Designing a nanobody against CutA

The target is the divalent cation tolerance protein CutA from an unclassified Pseudonocardia.

Target sequence: MTLWEVSTATPTESDARALARSAVQAGLAAGAQVEGPVGSVFVHQGEYGEGQEWRVSLMTSEARRVALQGHLVECHVWENPQVTWRELGASDGCADWVERVTRAD

Starting nanobody, numbered sequentially along the chain: EVQLVESGGGLVQPGGSLRLSCAASGYTISNKWNGWYRQAPGKGREFVAAITGSGITIYADSVKGRFTISRDNSKNTVYLQMNSLRAEDTAVYYCAARRTKRRSSLYWGQGTQVTVSS

Predicted complex (target, then binder):
Amino acid sequence: MTLWEVSTATPTESDARALARSAVQAGLAAGAQVEGPVGSVFVHQGEYGEGQEWRVSLMTSEARRVALQGHLVECHVWENPQVTWRELGASDGCADWVERVTRAD
Amino acid sequence: EVQLVESGGGLVQPGGSLRLSCAASGYTISNKWNGWYRQAPGKGREFVAAITGSGITIYADSVKGRFTISRDNSKNTVYLQMNSLRAEDTAVYYCAARRTKRRSSLYWGQGTQVTVSS
Repeated sequence: MTLWEVSTATPTESDARALARSAVQAGLAAGAQVEGPVGSVFVHQGEYGEGQEWRVSLMTSEARRVALQGHLVECHVWENPQVTWRELGASDGCADWVERVTRAD
Repeated sequence: EVQLVESGGGLVQPGGSLRLSCAASGYTISNKWNGWYRQAPGKGREFVAAITGSGITIYADSVKGRFTISRDNSKNTVYLQMNSLRAEDTAVYYCAARRTKRRSSLYWGQGTQVTVSS
């Protein structure tokens, strides 16, 4: 049983909350946290940049991870946003909860 | 160059309806993300609704069930149908489009005023 944290970031809090809500309500994530503002530094298309972002962290199951990733890319305000993921260890109750609420039909 | 022109705002009584339009030029809305934001006096611009290239629609919690985003590709126009309007929906409404450069601000229209008042 593999659980995943899938992460992205948006330029405003309202963007982050809308994206998180859409994923959870679609059954693609069991829960999400919106965190920010956070400082961001980056290089994009050869140009250095800095700014503020709101991080969105979502918990999901192996069964829905790829679908969640696609949802985030599709619905994001940026074209081709960063979407990253990492494996989670979880307590039995948490793992059961995530599997139950993200079960595909 | 990208231009977004909103129309359809106005004064309406609580419980009433309005349909906002966003006509795009220099930008093809087909198969693209498009959104609506609003800004009440003294507040920041906040997300209202979006429609993705594949047709997925996304709404802020405060408007879900009352507002509907749609588009007409033949007219290169995005719509926001607003039903059951409330005083707290009073704001300038902005159409938005995605830039191709990641982390860039969105393209914005000039906005259209919606006022919900008795």

All structures and effects described here come from computation, and none has been measured in an experiment.

1. What does aspartate in place of the binder's Thr100, in CDR3, do? Predicted binding is unchanged. Threonine only grazes the target's Glu79, and aspartate puts a negative charge near that acidic side chain, while the binder's Lys101 loses contact with target His44. Like charges repel, but any cost here seems too small to show. The starting design remains the parent sequence.

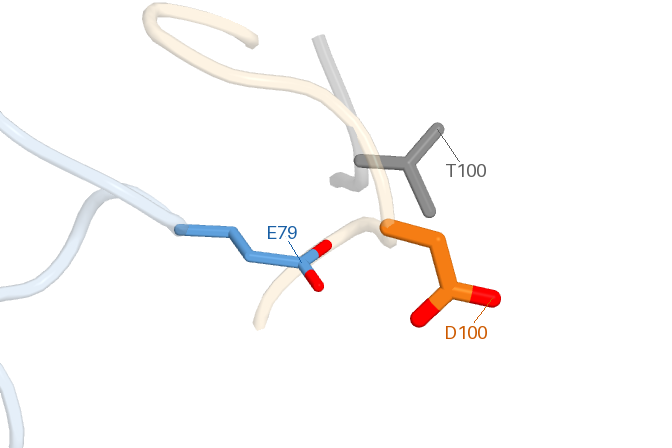
Aspartate in place of Thr100 near target Glu79, with the old side chain gray, the new one orange and target residues blue. Each close-up shows one of several predicted models, with close polar atoms joined by dashes; the text follows the consensus of the predictions, so the two can differ.

2. How does threonine in place of Arg103, also in CDR3, fare? It brings a large predicted loss. Arginine hydrogen-bonds to the target's Ser40 and Gln82, lies against Phe42 and Trp78, and forms a salt bridge with Glu53. Threonine, short and neutral, keeps no lasting contact. The binder's Arg102 takes over the salt bridge, which apparently cannot replace the whole network.

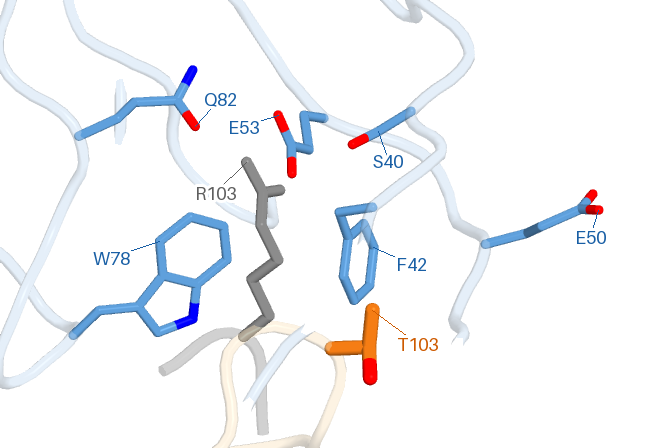
Threonine in place of Arg103, with target Ser40, Phe42, Glu53, Trp78 and Gln82.

3. What follows from proline in place of the binder's Lys101? The prediction stays about level. Lysine rests against the target's His44 and Gln45 and pairs with Glu47, whereas proline keeps only the Gln45 contact. This CDR3 salt bridge therefore seems to add little, and the parent sequence stays.

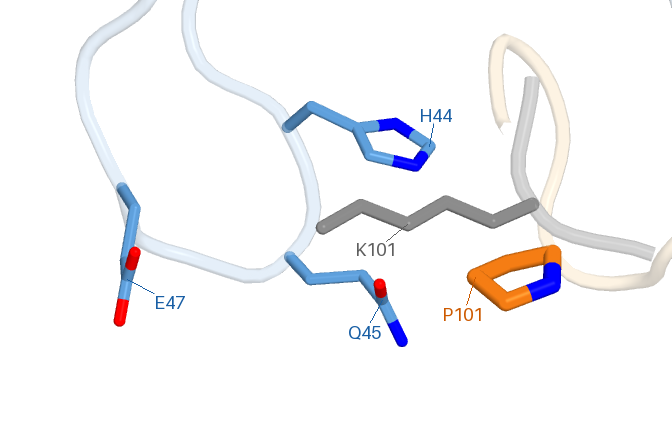
Proline in place of Lys101, with target His44, Gln45 and Glu47.

4. And phenylalanine in place of the binder's Arg103? This candidate is predicted to bind far worse. The ring still meets the target's Phe42, but the Trp78 contact, hydrogen bonds and salt bridge are gone. In the binder, Arg102 again pairs with target Glu53, and Lys101 leaves target His44. A nonpolar ring seems to do only a small part of arginine's job.

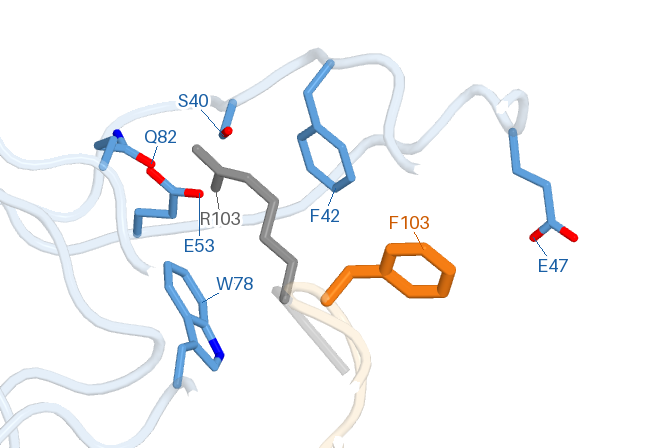
Phenylalanine in place of Arg103, with target Ser40, Phe42, Glu53, Trp78 and Gln82.

5. What happens with valine in place of Ile58, in CDR2? The substitution is predicted to impair binding. Both side chains touch Ala18, Ser22 and Cys75 on the target's helices, and the binder's Arg98 even adds a hydrogen bond to the backbone of target Val73. The contacts do not explain the loss, though valine, one carbon smaller, may fill the space less well.

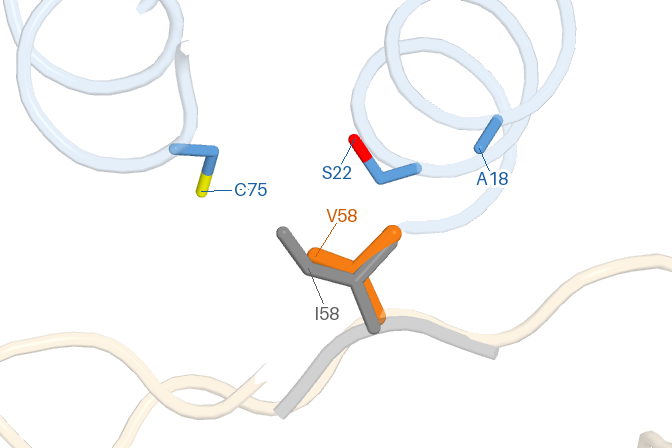
Valine in place of Ile58, with target Ala18, Ser22 and Cys75.

6. What about glycine in place of the binder's Lys101? Predicted binding is improved. Lysine's contacts with the target's His44, Gln45 and Glu47 give way to a hydrogen bond from the glycine backbone to target Glu79. Proline also gave up the salt bridge but gained nothing, so the benefit plausibly comes from glycine's flexible, accessible backbone. This candidate becomes the parent sequence.

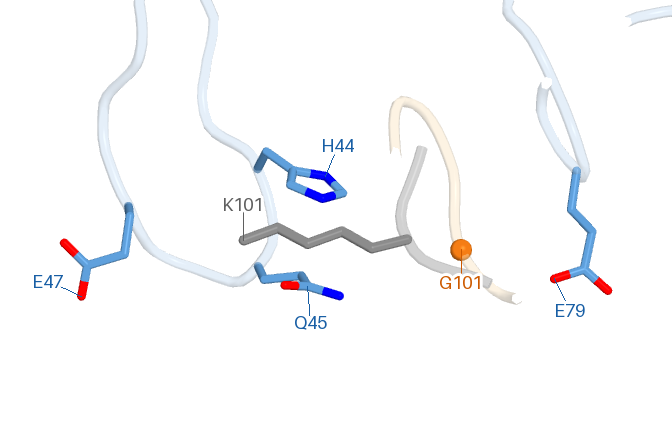
Glycine in place of Lys101, with target His44, Gln45, Glu47 and Glu79.

7. How does lysine in place of Arg99, in CDR3, compare? Predicted binding is essentially the same. Either residue only brushes the target's Glu79, and the positive charge is preserved, so a small effect makes sense. The binder's Arg102 loses contact with target Pro81 at no evident cost, and the parent sequence is kept.

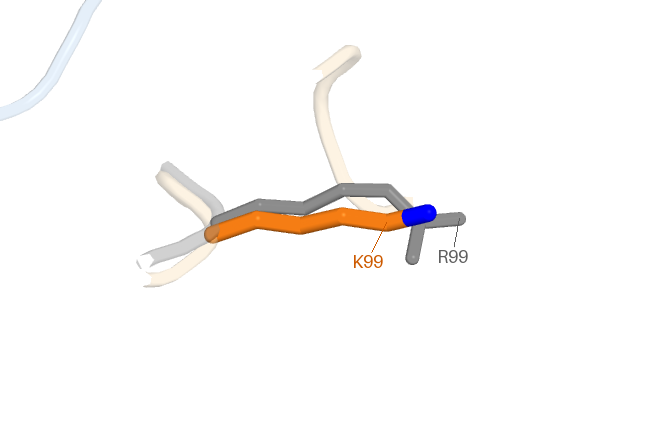
Lysine in place of Arg99, with no target residue near enough to be drawn.

8. What comes of alanine in place of Thr52, in CDR2? It comes out level in the prediction. Threonine hydrogen-bonds to the target's Glu74 and sits against both Glu74 and Cys75, while alanine merely touches Glu74. The hydroxyl appears dispensable, though a new hydrogen bond from the binder's Arg98 to the backbone of target Val73 may compensate. The substitution is not carried forward.

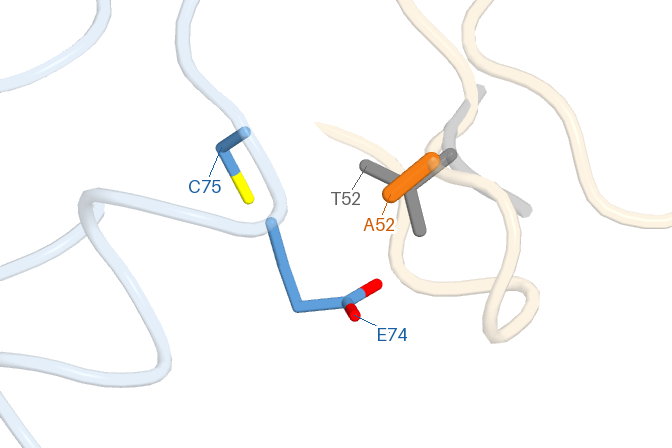
Alanine in place of Thr52, with target Glu74 and Cys75.

9. What if the binder takes valine in place of Ile56, asparagine in place of Arg98 and tyrosine in place of Gly101? The result is a large predicted loss, with no reliable model of the complex. In the parent sequence, Ile56 of CDR2 lies on the target's Glu74 and Cys75. Arg98 of CDR3 hydrogen-bonds to the backbone of target Glu74 and His76 and stretches along Val77, Trp78 and Glu79, while Gly101 bonds to target Glu79. Asparagine probably lacks arginine's reach, but the blame cannot be assigned to one substitution.

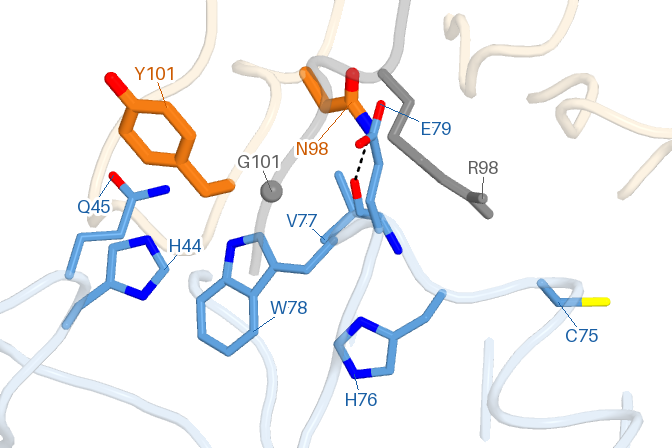
Asparagine in place of Arg98 and tyrosine in place of Gly101, with target His44, Gln45 and Cys75 through Glu79.

10. What is the effect of tryptophan in place of the binder's Arg103? Predicted binding is reduced. The broad ring contacts the target's Phe42, His44 and Trp78, but gives up the hydrogen bond to Ser40 and the salt bridge with Glu53. The backbones of binder Gly101 and Arg102 also lose their bonds to target Glu79 and His44, respectively. Aromatic packing seems an incomplete replacement for these polar contacts.

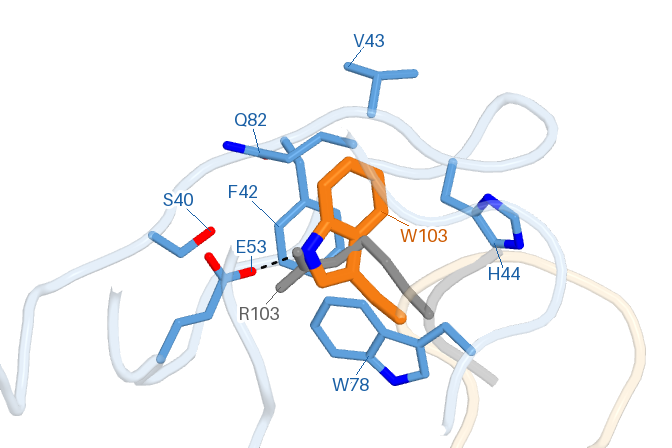
Tryptophan in place of Arg103, with target Ser40, Phe42, His44, Glu53 and Trp78.

11. Where does leucine in place of Trp33, in CDR1, land? It comes out behind in the prediction. Tryptophan covers the target's Cys75 and Val77 and hydrogen-bonds to the Cys75 backbone. Leucine has no side-chain donor and reaches only Cys75. Although the binder's Arg103 gains contact with target His44, this site appears to favor the large ring with its NH group.

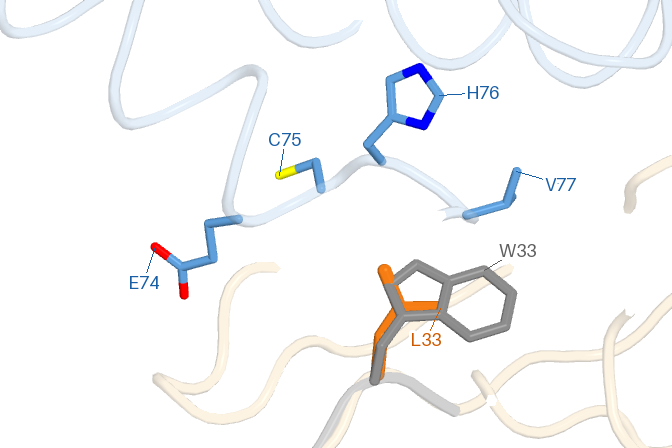
Leucine in place of Trp33, with target Glu74, Cys75, His76 and Val77.

12. What does leucine in place of the binder's Ile58 bring? A predicted gain. Leucine keeps the target's Ser22 and Cys75 but leaves Ala18. The binder's Arg103 gains contact with target His44 and loses its bond to Ser40, while binder Arg102 leaves target Pro81. These contacts offer no clear explanation, though leucine's different branching may suit the helical surface. This candidate becomes the parent sequence.

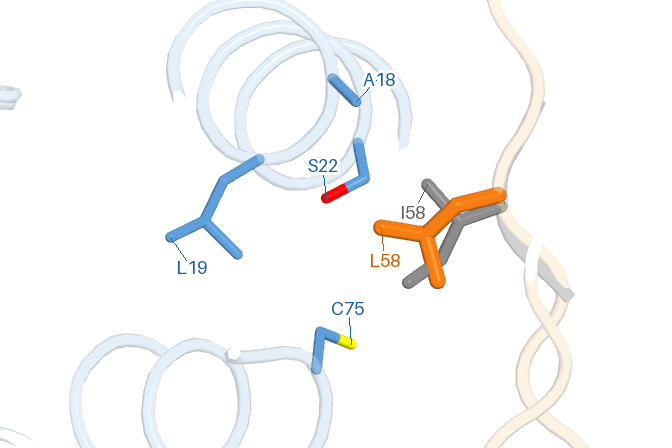
Leucine in place of Ile58, with target Ala18, Leu19, Ser22 and Cys75.

13. How about isoleucine in place of the binder's Arg103? Predicted binding is sharply reduced. Of arginine's contacts with the target's Phe42, His44, Glu53 and Trp78, only His44 survives. In the binder, Arg102 picks up the salt bridge to target Glu53, and Trp33 stops pressing on target Cys75. A branched hydrocarbon probably lacks both the length and the charge this site favors.

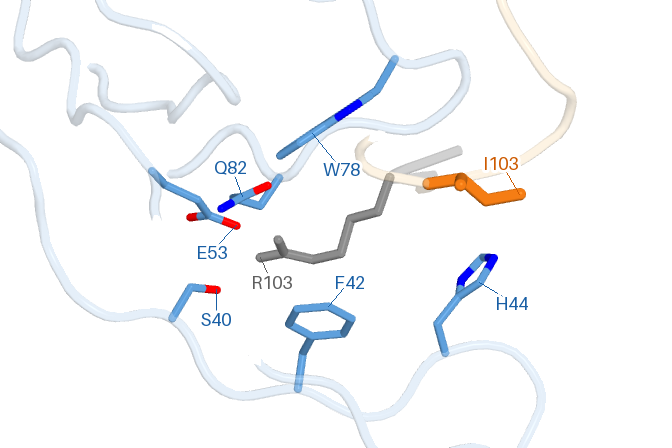
Isoleucine in place of Arg103, with target Phe42, His44, Glu53 and Trp78.

14. What happens when the binder has valine in place of Leu58, asparagine in place of Tyr59 and serine in place of Arg103? The candidate falls far behind in the prediction, and its placement on the target is uncertain. In the parent sequence, Leu58 contacts the target's Ser22 and Cys75, Tyr59 skims Arg21, and Arg103 pairs with Glu53 amid aromatic residues. Earlier candidates make positions 58 and 103 plausible causes, but the effects cannot be separated.

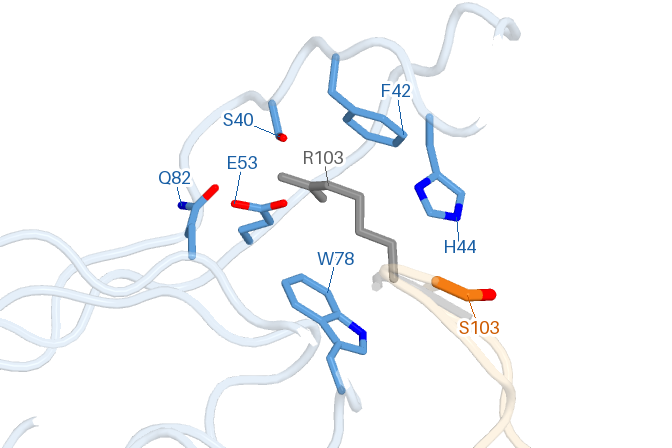
Serine in place of Arg103, with target Ser40, Phe42, His44, Glu53, Trp78 and Gln82.

15. What does alanine in place of Ser104, in CDR3, do? Predicted binding holds steady. Serine has only marginal contact with the target's His44, Gln45 and Trp78, and alanine only with Trp78. The binder's Arg103 loses its contact with target His44. The serine hydroxyl seems to contribute little, and the parent sequence stays.

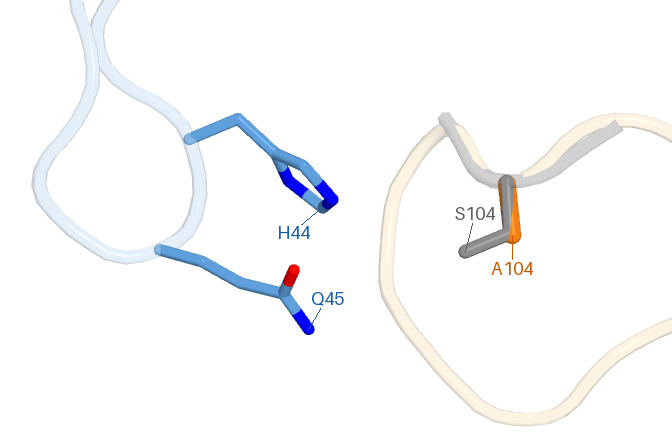
Alanine in place of Ser104, with target His44 and Gln45.

16. How does CDR3 fare with glutamate in place of Arg98, glycine in place of Arg102 and tryptophan in place of Leu106? Together they are predicted to impair binding severely, leaving no dependable model of the complex. In the parent sequence, Arg98 bonds to the backbone of target Glu74 and His76, Arg102 bonds to target His44, Glu79 and Gln82, and Leu106 grazes target Val77. Glutamate cannot donate arginine's hydrogen bonds and might be repelled by this acidic stretch, but its share of the loss is unknown.

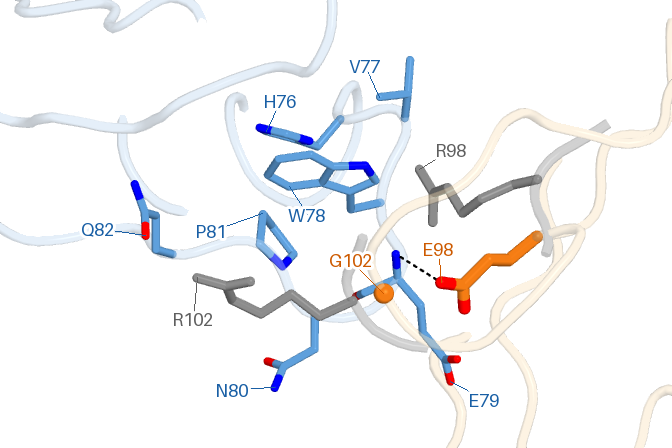
Glutamate in place of Arg98 and glycine in place of Arg102, with target His76 through Gln82.

17. What if the binder takes aspartate in place of Tyr59, asparagine in place of Arg102 and glycine in place of Ser105? This candidate comes out ahead in the prediction. Where tyrosine in CDR2 hardly reached the target's Arg21, aspartate forms a salt bridge and a backbone hydrogen bond with it. Asn102 trades arginine's contacts with target His44, Glu79, Asn80 and Gln82 for a hydrogen bond to the Asn80 backbone. Position 105 has no stable contact before or after. The binder's Thr100 now rests on target Glu79, and binder Lys64 on target Arg21 despite their like charges. The new charge pair is a plausible contributor, but no substitution is tested alone. All three enter the parent sequence.

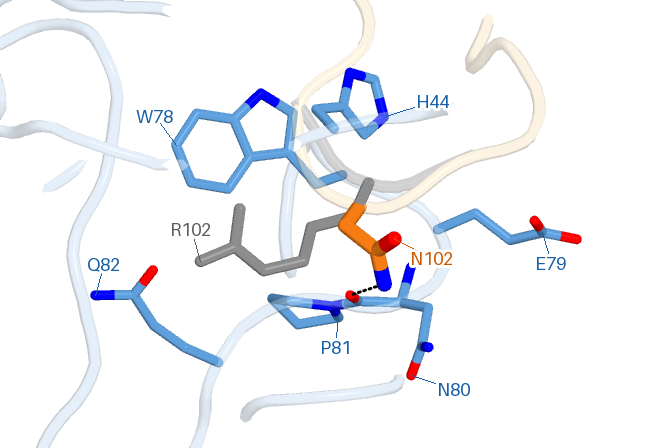
Asparagine in place of Arg102, with target His44 and Trp78 through Gln82.

18. What follows from arginine in place of the binder's Thr52? The predicted loss is large. Arginine still touches the target's Glu74 and Cys75, but hydrogen-bonds to His71 instead of Glu74. The binder's Ile56 and Lys64 lose their packing on target Cys75 and Arg21, respectively, and binder Gly101 loses its bond to the target's Glu79 backbone. Since alanine was tolerated, arginine's bulk or charge probably disturbs the fit.

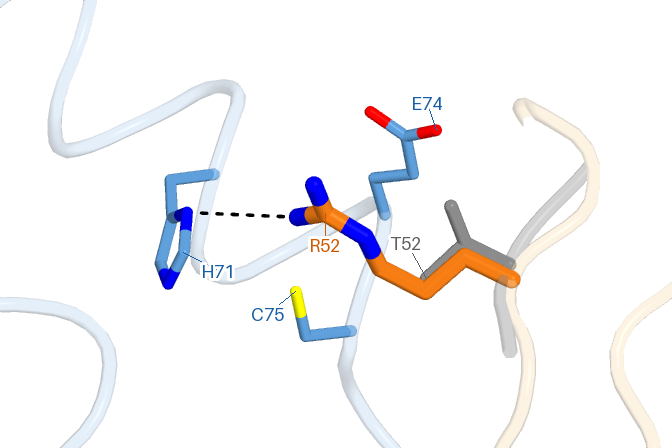
Arginine in place of Thr52, with target His71, Glu74 and Cys75.

19. How does phenylalanine in place of Arg103 fare in the current parent sequence? It is predicted to bind worse. Arginine here hydrogen-bonds to the target's Ser40 and Trp78, pairs with Glu53 and lies against Phe42, His44 and Trp78, whereas phenylalanine retains only packing on Trp78. The binder's Asn102 adds a bond to target Asn80, but binder Thr100 leaves target Glu79, and Gly101 loses its bonds to the backbone of target Glu79 and Asn80. Arginine thus seems to help position the surrounding loop as well.

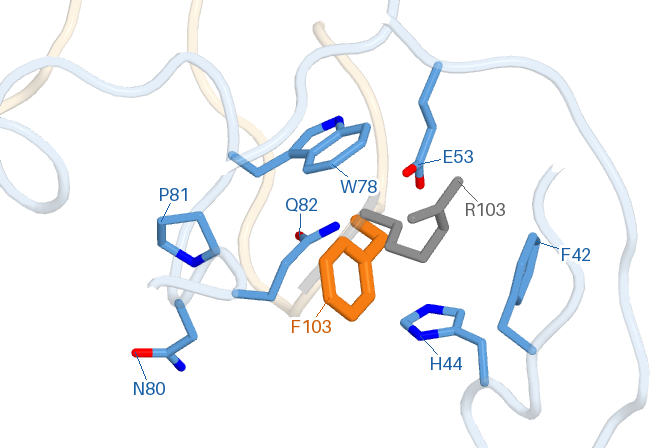
Phenylalanine in place of Arg103, with target Phe42, His44, Glu53 and Trp78.

The best design overall is candidate 17, which is predicted to bind far better than the starting nanobody and has a confidently modelled interface. It carries leucine in place of Ile58, aspartate in place of Tyr59, glycine in place of Lys101, asparagine in place of Arg102 and glycine in place of Ser105.

Final sequence: EVQLVESGGGLVQPGGSLRLSCAASGYTISNKWNGWYRQAPGKGREFVAAITGSGITLDADSVKGRFTISRDNSKNTVYLQMNSLRAEDTAVYYCAARRTGNRSGLYWGQGTQVTVSS

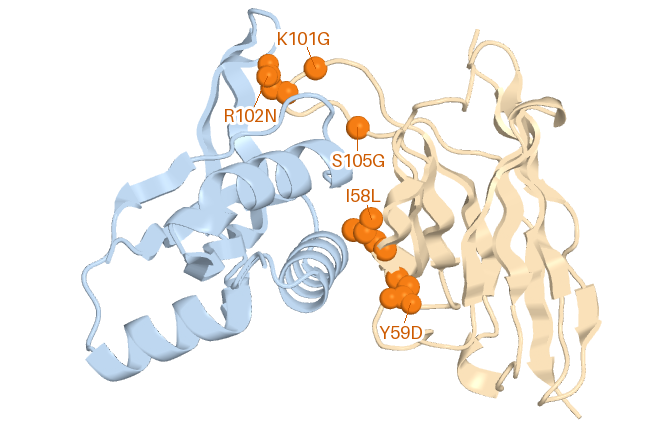
The whole final complex, with the target pale blue, the binder pale orange and the side chains that differ from the start as orange spheres.

The predictions most clearly favor arginine at binder position 103, where one long, charged side chain pairs with the target's Glu53, bonds to Ser40 and lies against Phe42, His44 and Trp78. Every replacement tried there loses ground. They also favor tryptophan at binder position 33 over the target's Cys75 and Val77, and leucine at 58 against target Ser22 and Cys75. Glycine is favored at binder position 101, in a loop whose backbone hydrogen-bonds to target Trp78, Glu79 and Asn80.

The binder's Arg98, running along target Glu74 to Glu79, and Asp59, facing target Arg21, look worth keeping, though they were changed only alongside other residues. Further modelled contacts were never varied: binder Tyr37 with target Asp15, Phe47 with target Ser14 and Ala18, Ser54 with target Glu74, and Asp61 with target Arg21. Binder positions 99, 100 and 104 tolerate the modest changes tried. The predictions favor keeping position 52 small, and argue against arginine there, valine at 58, leucine at 33 and an uncharged side chain at 103.